Target, a SPOR domain-containing protein from Desulfovibrio: ASNARNAATPSAAQNQGQAPGATATQEQLYDYVFQAAAFKGEDDANRLRKRLEGRGLRTRLQKSGKVQLVMINLRGTERDADNLREELKRMKLGAPIQTSKKAVPGKSRKTAR

Starting minibinder, 63 residues: NNMELSEEEFDRIMAMTLEEFDRFMDKVYEEAKKLSPDDRIAFLDKYHPAIYIMEQRRKREQQ

Structure prediction before any mutation:
Amino acid sequence: ASNARNAATPSAAQNQGQAPGATATQEQLYDYVFQAAAFKGEDDANRLRKRLEGRGLRTRLQKSGKVQLVMINLRGTERDADNLREELKRMKLGAPIQTSKKAVPGKSRKTAR
Amino acid sequence: NNMELSEEEFDRIMAMTLEEFDRFMDKVYEEAKKLSPDDRIAFLDKYHPAIYIMEQRRKREQQ
Repeated sequence: ASNARNAATPSAAQNQGQAPGATATQEQLYDYVFQAAAFKGEDDANRLRKRLEGRGLRTRLQKSGKVQLVMINLRGTERDADNLREELKRMKLGAPIQTSKKAVPGKSRKTAR
Repeated sequence: NNMELSEEEFDRIMAMTLEEFDRFMDKVYEEAKKLSPDDRIAFLDKYHPAIYIMEQRRKREQQ
């Protein structure tokens, strides 16, 4: 059962940013922060960071107490965040913990090309 | 699910003090050392939600 991840997943940033249905031609962009993993040592954390950055993800290492956190910064739509979650699943990782979701003011990224 | 703790195991961990959790995780890391680096990452990841919660508790105690 995915009890632990469900219990830890409710970030304080949920809810107000929910997109309208898929009828919009422009999608709301958000700045997401995910915590992908936590390790005691930097070696494991950096190994994961290299794998994630090899997939084009922007990461950073953050020390927190006794652990090194692998953080992912994503500017994207909700669809992009869902794609990230599926990518991590394909890498045999559990769901990342969303620690922040903030709407990007104005529509700075457009898909009209 | 291979990537998750059972509900029972998670509840048991959540009942630990921070000192107990740290000792528990030391043992988890000793087991993880026996695995290849990639297997170790996947193995440790099932503890990620518990680690997150315990680190939040630690931060509150440092206030």

The target site comprised strand residues (Gln35 to Phe39, Ser64, Val67, Ile97), helical residues (Asp44, Arg47, Leu48, Arg51) and loops carrying Lys40, Lys66 and Lys92 to Gly94. The binder faced it mainly with helices 2 and 3. All structures and binding effects described here were computed, not measured. Each mutant was compared with the parent, the best design up to that point, and all mutations were in the binder.

## Mutant 1: Pro37 and Ile41

Proline 37 was changed to arginine and isoleucine 41 to threonine. Both had contacted target Arg47, and Ile41 also target Phe39 and Leu48. The result was a large predicted loss, with no reliable pose. Arginine may have repelled target Arg47, while threonine offered less hydrophobic surface.

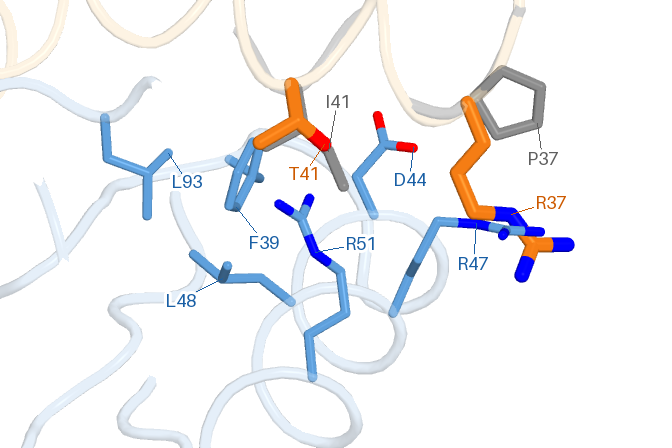
Proline 37 to arginine and isoleucine 41 to threonine, overlaid on the parent's pose near target Phe39, Arg47 and Leu48 (old side chains gray, new orange, target blue). Only one of the repeated predictions is pictured each time, with dashes for its possible hydrogen bonds; the text counts only contacts that most of the models share.

## Mutant 2: Ile41 and Pro49

Isoleucine 41, against target Phe39, Arg47 and Leu48, became leucine; proline 49, grazing target Ile97, became glutamate. The pair was predicted to be tolerated, and the parent was kept. Leucine retained the Phe39 and Leu48 contacts, probably the ones that mattered. Elsewhere, binder Glu55 gained a hydrogen bond to target Ser64, while packing on target Ala38 and Val67 diminished.

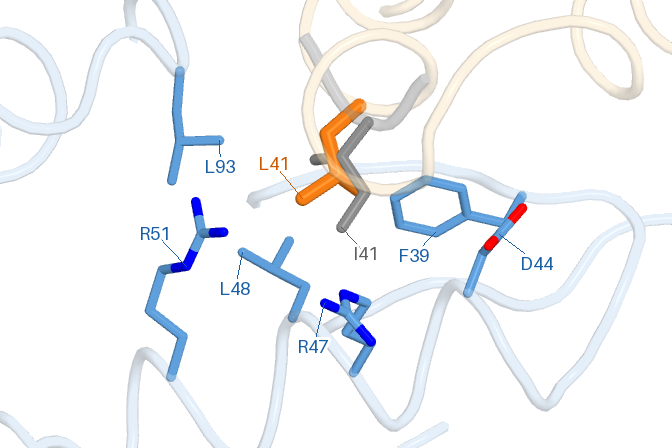
Isoleucine 41 to leucine, with target Phe39, Arg47 and Leu48.

## Mutant 3: Tyr29 and Pro37

Tyrosine 29 to isoleucine accompanied proline 37 to aspartate. The tyrosine had lain against target Phe39 and Lys40, hydrogen-bonding to the latter's backbone; the proline had touched target Arg47. Predicted affinity decreased sharply, leaving the pose uncertain. Since both charges had now accompanied losses at position 37, proline's rigidity may have mattered.

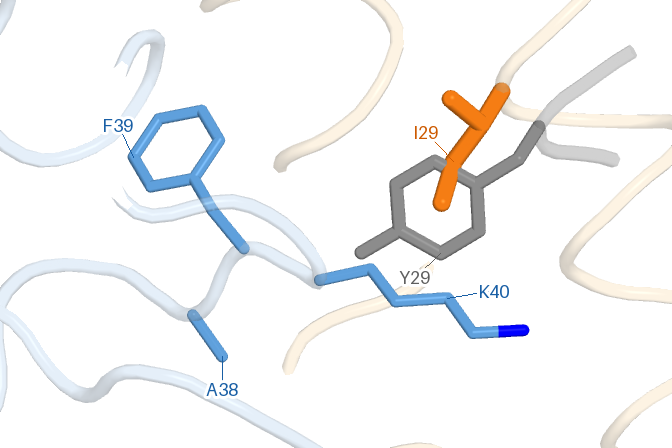
Tyrosine 29 to isoleucine, beside target Phe39 and Lys40.

## Mutant 4: Ile41 and Glu55

Isoleucine 41, on the target's Phe39 patch, was again changed to leucine, now with glutamate 55 to asparagine. Glu55 had rested on target Val67. This mutant was expected to be a much weaker binder and could not be placed reliably. Leucine's earlier tolerance pointed to the shorter, uncharged asparagine as the likelier cause.

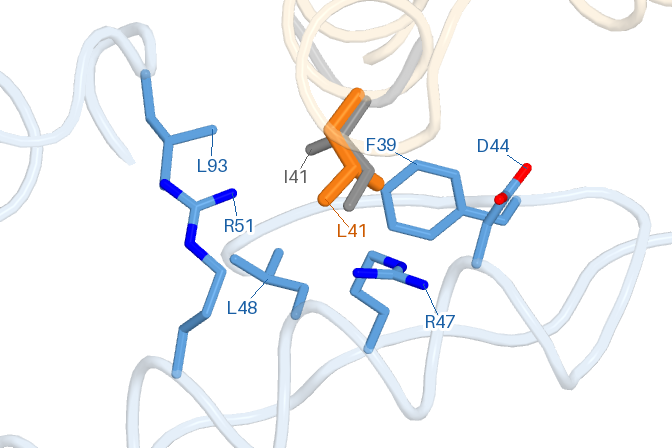
Isoleucine 41 to leucine, overlaid on the parent's pose near target Phe39 and Leu48.

## Mutant 5: Asp22 and Glu55

Aspartate 22, salt-bridged to target Lys66, became threonine, and glutamate 55, against target Val67, became aspartate. The combination was predicted to be highly damaging, and no dependable pose emerged. Threonine could not form the salt bridge, and aspartate may have been too short to reach Val67.

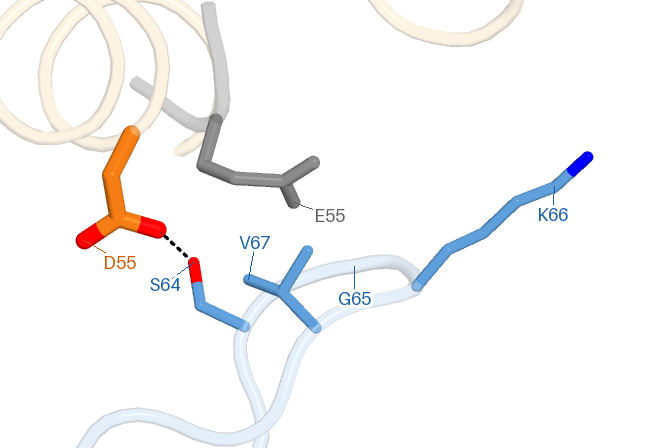
Glutamate 55 to aspartate, with target Ser64, Lys66 and Val67.

## Mutant 6: Glu4 and Arg58

The mutations were glutamate 4 to glutamine and arginine 58 to proline. Glu4 had no persistent target contact, and Arg58 only brushed target Lys66. The mutant was predicted to bind far worse, in no well-defined pose. Contacts did not explain this, but proline probably disrupted helix 3.

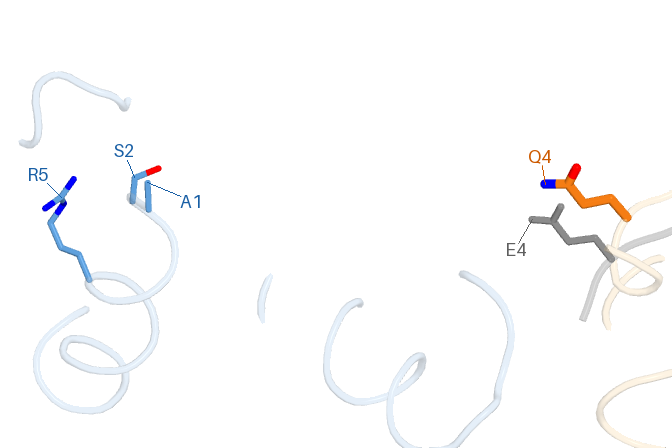
Glutamate 4 to glutamine, with target Ala1, Ser2 and Arg5.

## Mutant 7: Pro49 and Glu55

Proline 49, at the edge of target Ile97, was changed to glycine, and glutamate 55, on target Val67, to threonine. A large predicted loss followed, without a reliable pose. Both replacements favor helices poorly, and threonine lacked glutamate's reach.

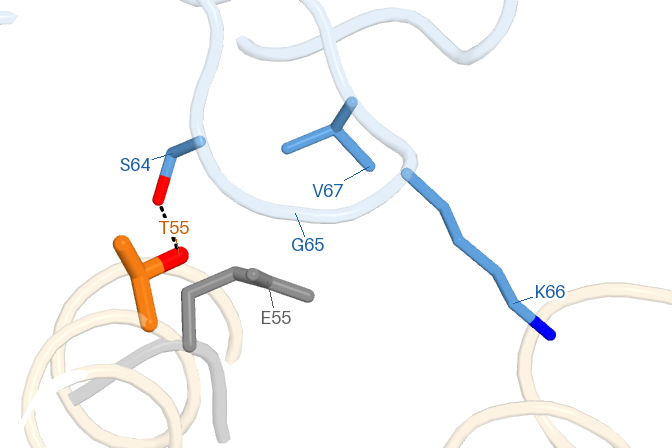
Glutamate 55 to threonine, near target Ser64 and Val67.

## Mutant 8: His48 and Glu55

Histidine 48 to asparagine was paired with glutamate 55 to glutamine. His48 had contacted target Gln35 through Ala38 and Ile97, hydrogen-bonding to Gln35 and the Ala36 backbone; Glu55 had touched target Val67. Predicted affinity decreased, though less severely, and the pose was uncertain. Glutamine preserved length, so charge at position 55 may also have counted.

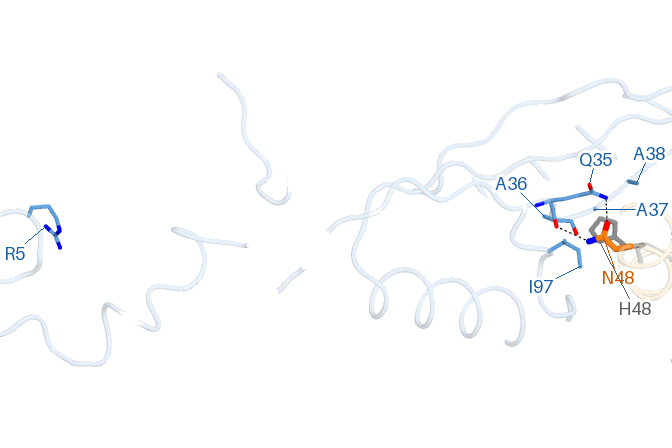
Histidine 48 to asparagine, with target Gln35 to Ala38 and Ile97.

## Mutant 9: Phe10 and Asp22

Phenylalanine 10, which made no steady contact, became glutamate, as did aspartate 22, the partner of target Lys66. The mutant was expected to be a far weaker binder, and its placement was unresolved. Position 22 kept its charge, so destabilization of the binder's fold by Glu10 was a plausible cause.

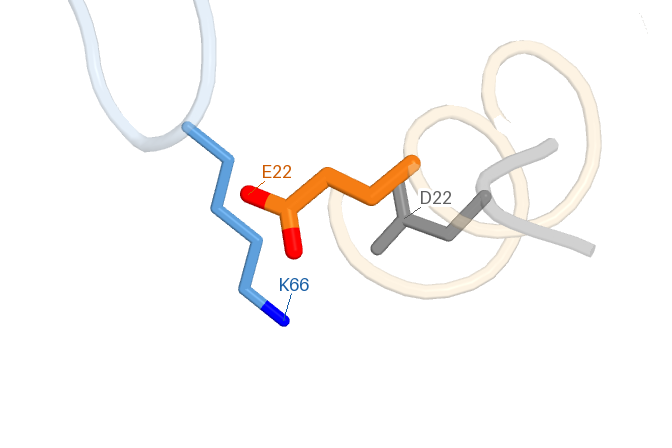
Aspartate 22 to glutamate, with target Lys66.

## Mutant 10: Tyr29 and Tyr47

Tyrosine 29, against target Phe39 and Lys40, was changed to threonine, and tyrosine 47, without lasting target contact, to phenylalanine. The result was a large predicted gain, and this mutant became the parent. Thr29 only grazed Lys40, Phe47 made no steady contact, and binder Met3 left target Leu93. Contacts did not account for the gain; better packing within the binder was one possibility.

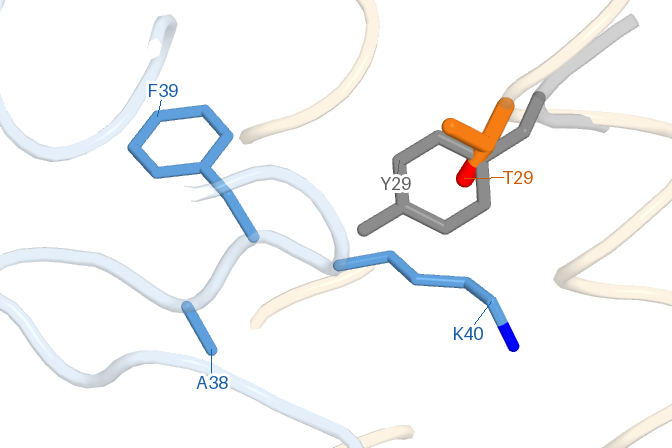
Tyrosine 29 to threonine, beside target Ala38, Phe39 and Lys40.

## Mutant 11: Ile51 and Tyr52

Isoleucine 51, on target Ala38 and Val67, became phenylalanine; tyrosine 52, on target Ile97, became glutamate. Predicted affinity decreased steeply. Phe51 additionally reached target Lys40 and Glu52 hydrogen-bonded to target Gln35, but binder Asp22 lost its salt bridge to target Lys66. The ring may have crowded the interface, or the charge may have suited hydrophobic Ile97 poorly.

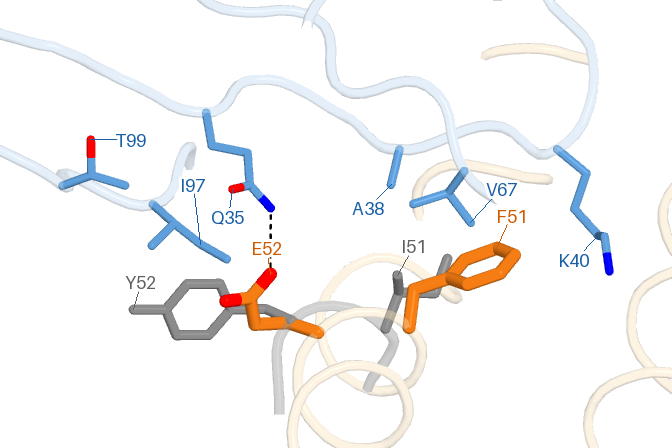
Isoleucine 51 to phenylalanine and tyrosine 52 to glutamate, with target Gln35, Ala38, Val67 and Ile97.

## Mutant 12: Met3 and His48

Methionine 3, marginally touching target Lys92, became glutamine, and histidine 48, hydrogen-bonded to target Gln35 and Ala36, became arginine. The pair was predicted to be severely damaging and yielded no trustworthy pose. Arginine was probably too long to fit against the strand.

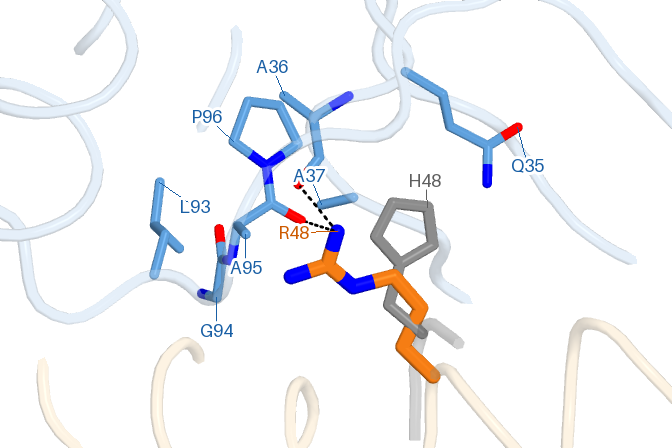
Histidine 48 to arginine, near target Gln35, Ala36 and Ala37.

## Mutant 13: Arg40 and Ile41

Arginine 40 to histidine was combined with isoleucine 41 to leucine. Arg40 had formed a salt bridge with target Asp44, despite lying near target Arg47; Ile41 had covered the Phe39 patch. The mutant was predicted to bind much worse, with no settled pose. Leucine having been tolerated once, loss of the salt bridge was the likelier cause.

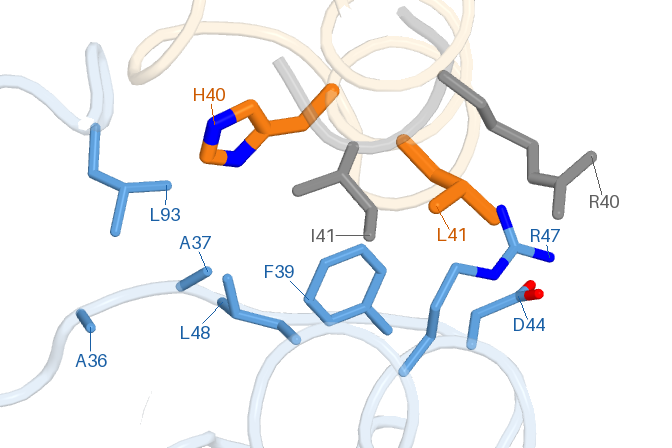
Arginine 40 to histidine and isoleucine 41 to leucine, with target Phe39, Asp44 and Arg47.

## Mutant 14: Ala42 and His48

Alanine 42, just reaching target Lys92, became phenylalanine, and histidine 48, on the target's Gln35 strand, became asparagine. The combination was predicted to be advantageous and was carried forward. Phe42 packed against target Lys92 and Leu93, while Asn48 hydrogen-bonded to Gln35 and the backbones of Gln35 and Ala36. Binder Tyr52 gained contact with Gln35, and binder Asp45 lost contact with Leu93. Added burial and the amide's fit to the strand may both have helped, making Gln55 the likelier liability in mutant 8.

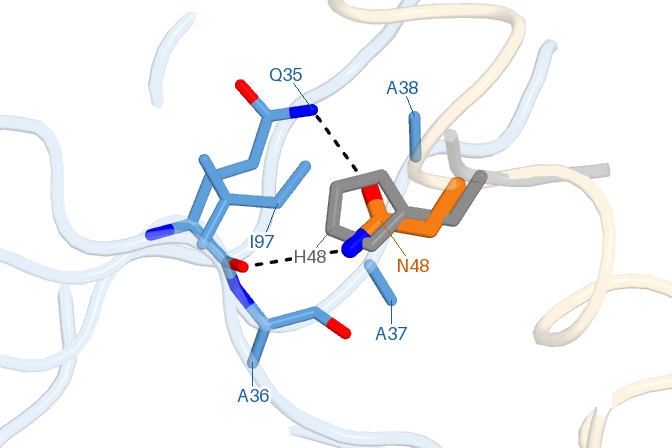
Histidine 48 to asparagine, with target Gln35, Ala36 and Ala37.

## Mutant 15: Asp22 and Met25

Aspartate 22, by now only skimming target Lys40, was changed to asparagine, and methionine 25, without steady contact, to phenylalanine. Predicted affinity increased, making this the new parent. Asn22 hydrogen-bonded to Lys40, and Phe25 packed against target Phe39 and Lys40, perhaps filling space vacated by binder Tyr29. Binder Asp26 and Glu55 added packing on target Lys40 and Ser64, respectively. The two mutations' contributions could not be separated.

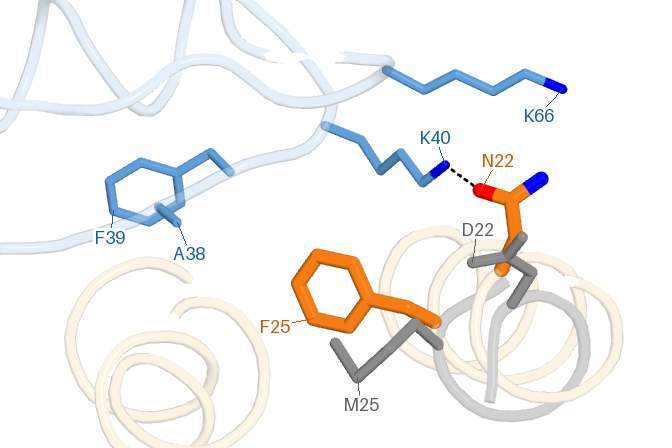
Aspartate 22 to asparagine and methionine 25 to phenylalanine, with target Phe39 and Lys40.

## Mutant 16: Asn22 and Leu44

Asparagine 22, hydrogen-bonded to target Lys40, became threonine, and leucine 44, against target Phe39, became arginine. A large predicted loss resulted, and the pose was indeterminate. Arginine probably put a charge into the hydrophobic contact, and threonine may have fallen short of Lys40.

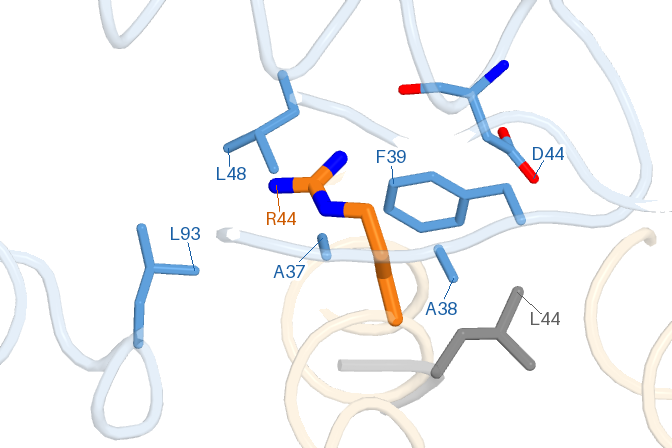
Asparagine 22's partner mutation, leucine 44 to arginine, overlaid on the parent's pose near target Phe39 and Leu48.

## Final design and target preferences

Mutant 15 was the best design: NNMELSEEEFDRIMAMTLEEFNRFFDKVTEEAKKLSPDDRIFFLDKFNPAIYIMEQRRKREQQ

It carried Asn22, Phe25, Thr29, Phe42, Phe47 and Asn48, had a confidently modelled interface, and was predicted to bind far better than the starting design.

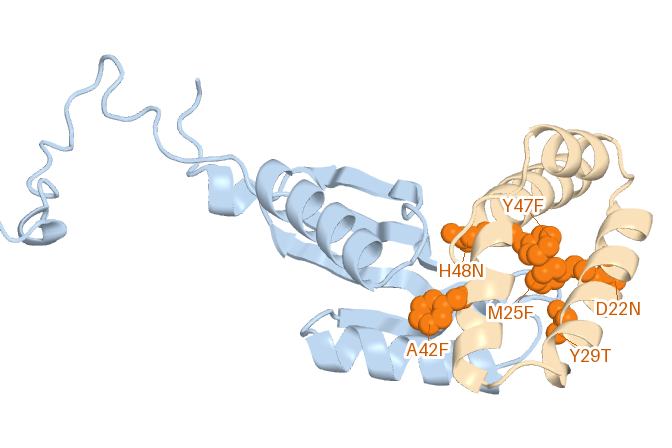
The final complex, with the target pale blue, the binder pale orange and mutated side chains as orange spheres.

The predictions favored hydrophobic binder residues at 25, 41 and 44 around target Phe39, an aromatic at 42 against target Lys92 and Leu93, and a compact hydrogen-bonding residue at 48 along the Gln35 strand. Binder Ile51 and Tyr52 covered target Val67 and Ile97. Around these, binder Asn22 and Asp26 engaged target Lys40, Asp38 paired with target Arg47 and Arg51, Arg40 with target Asp44, Asp45 with the Gly94 backbone, and Glu55 with target Ser64.

The predictions disfavored replacing binder Pro37, Arg40 or Glu55, placing arginine at 44 or 48, and introducing proline late in helix 3. Because every mutant carried two mutations, these single-position preferences remained inferences.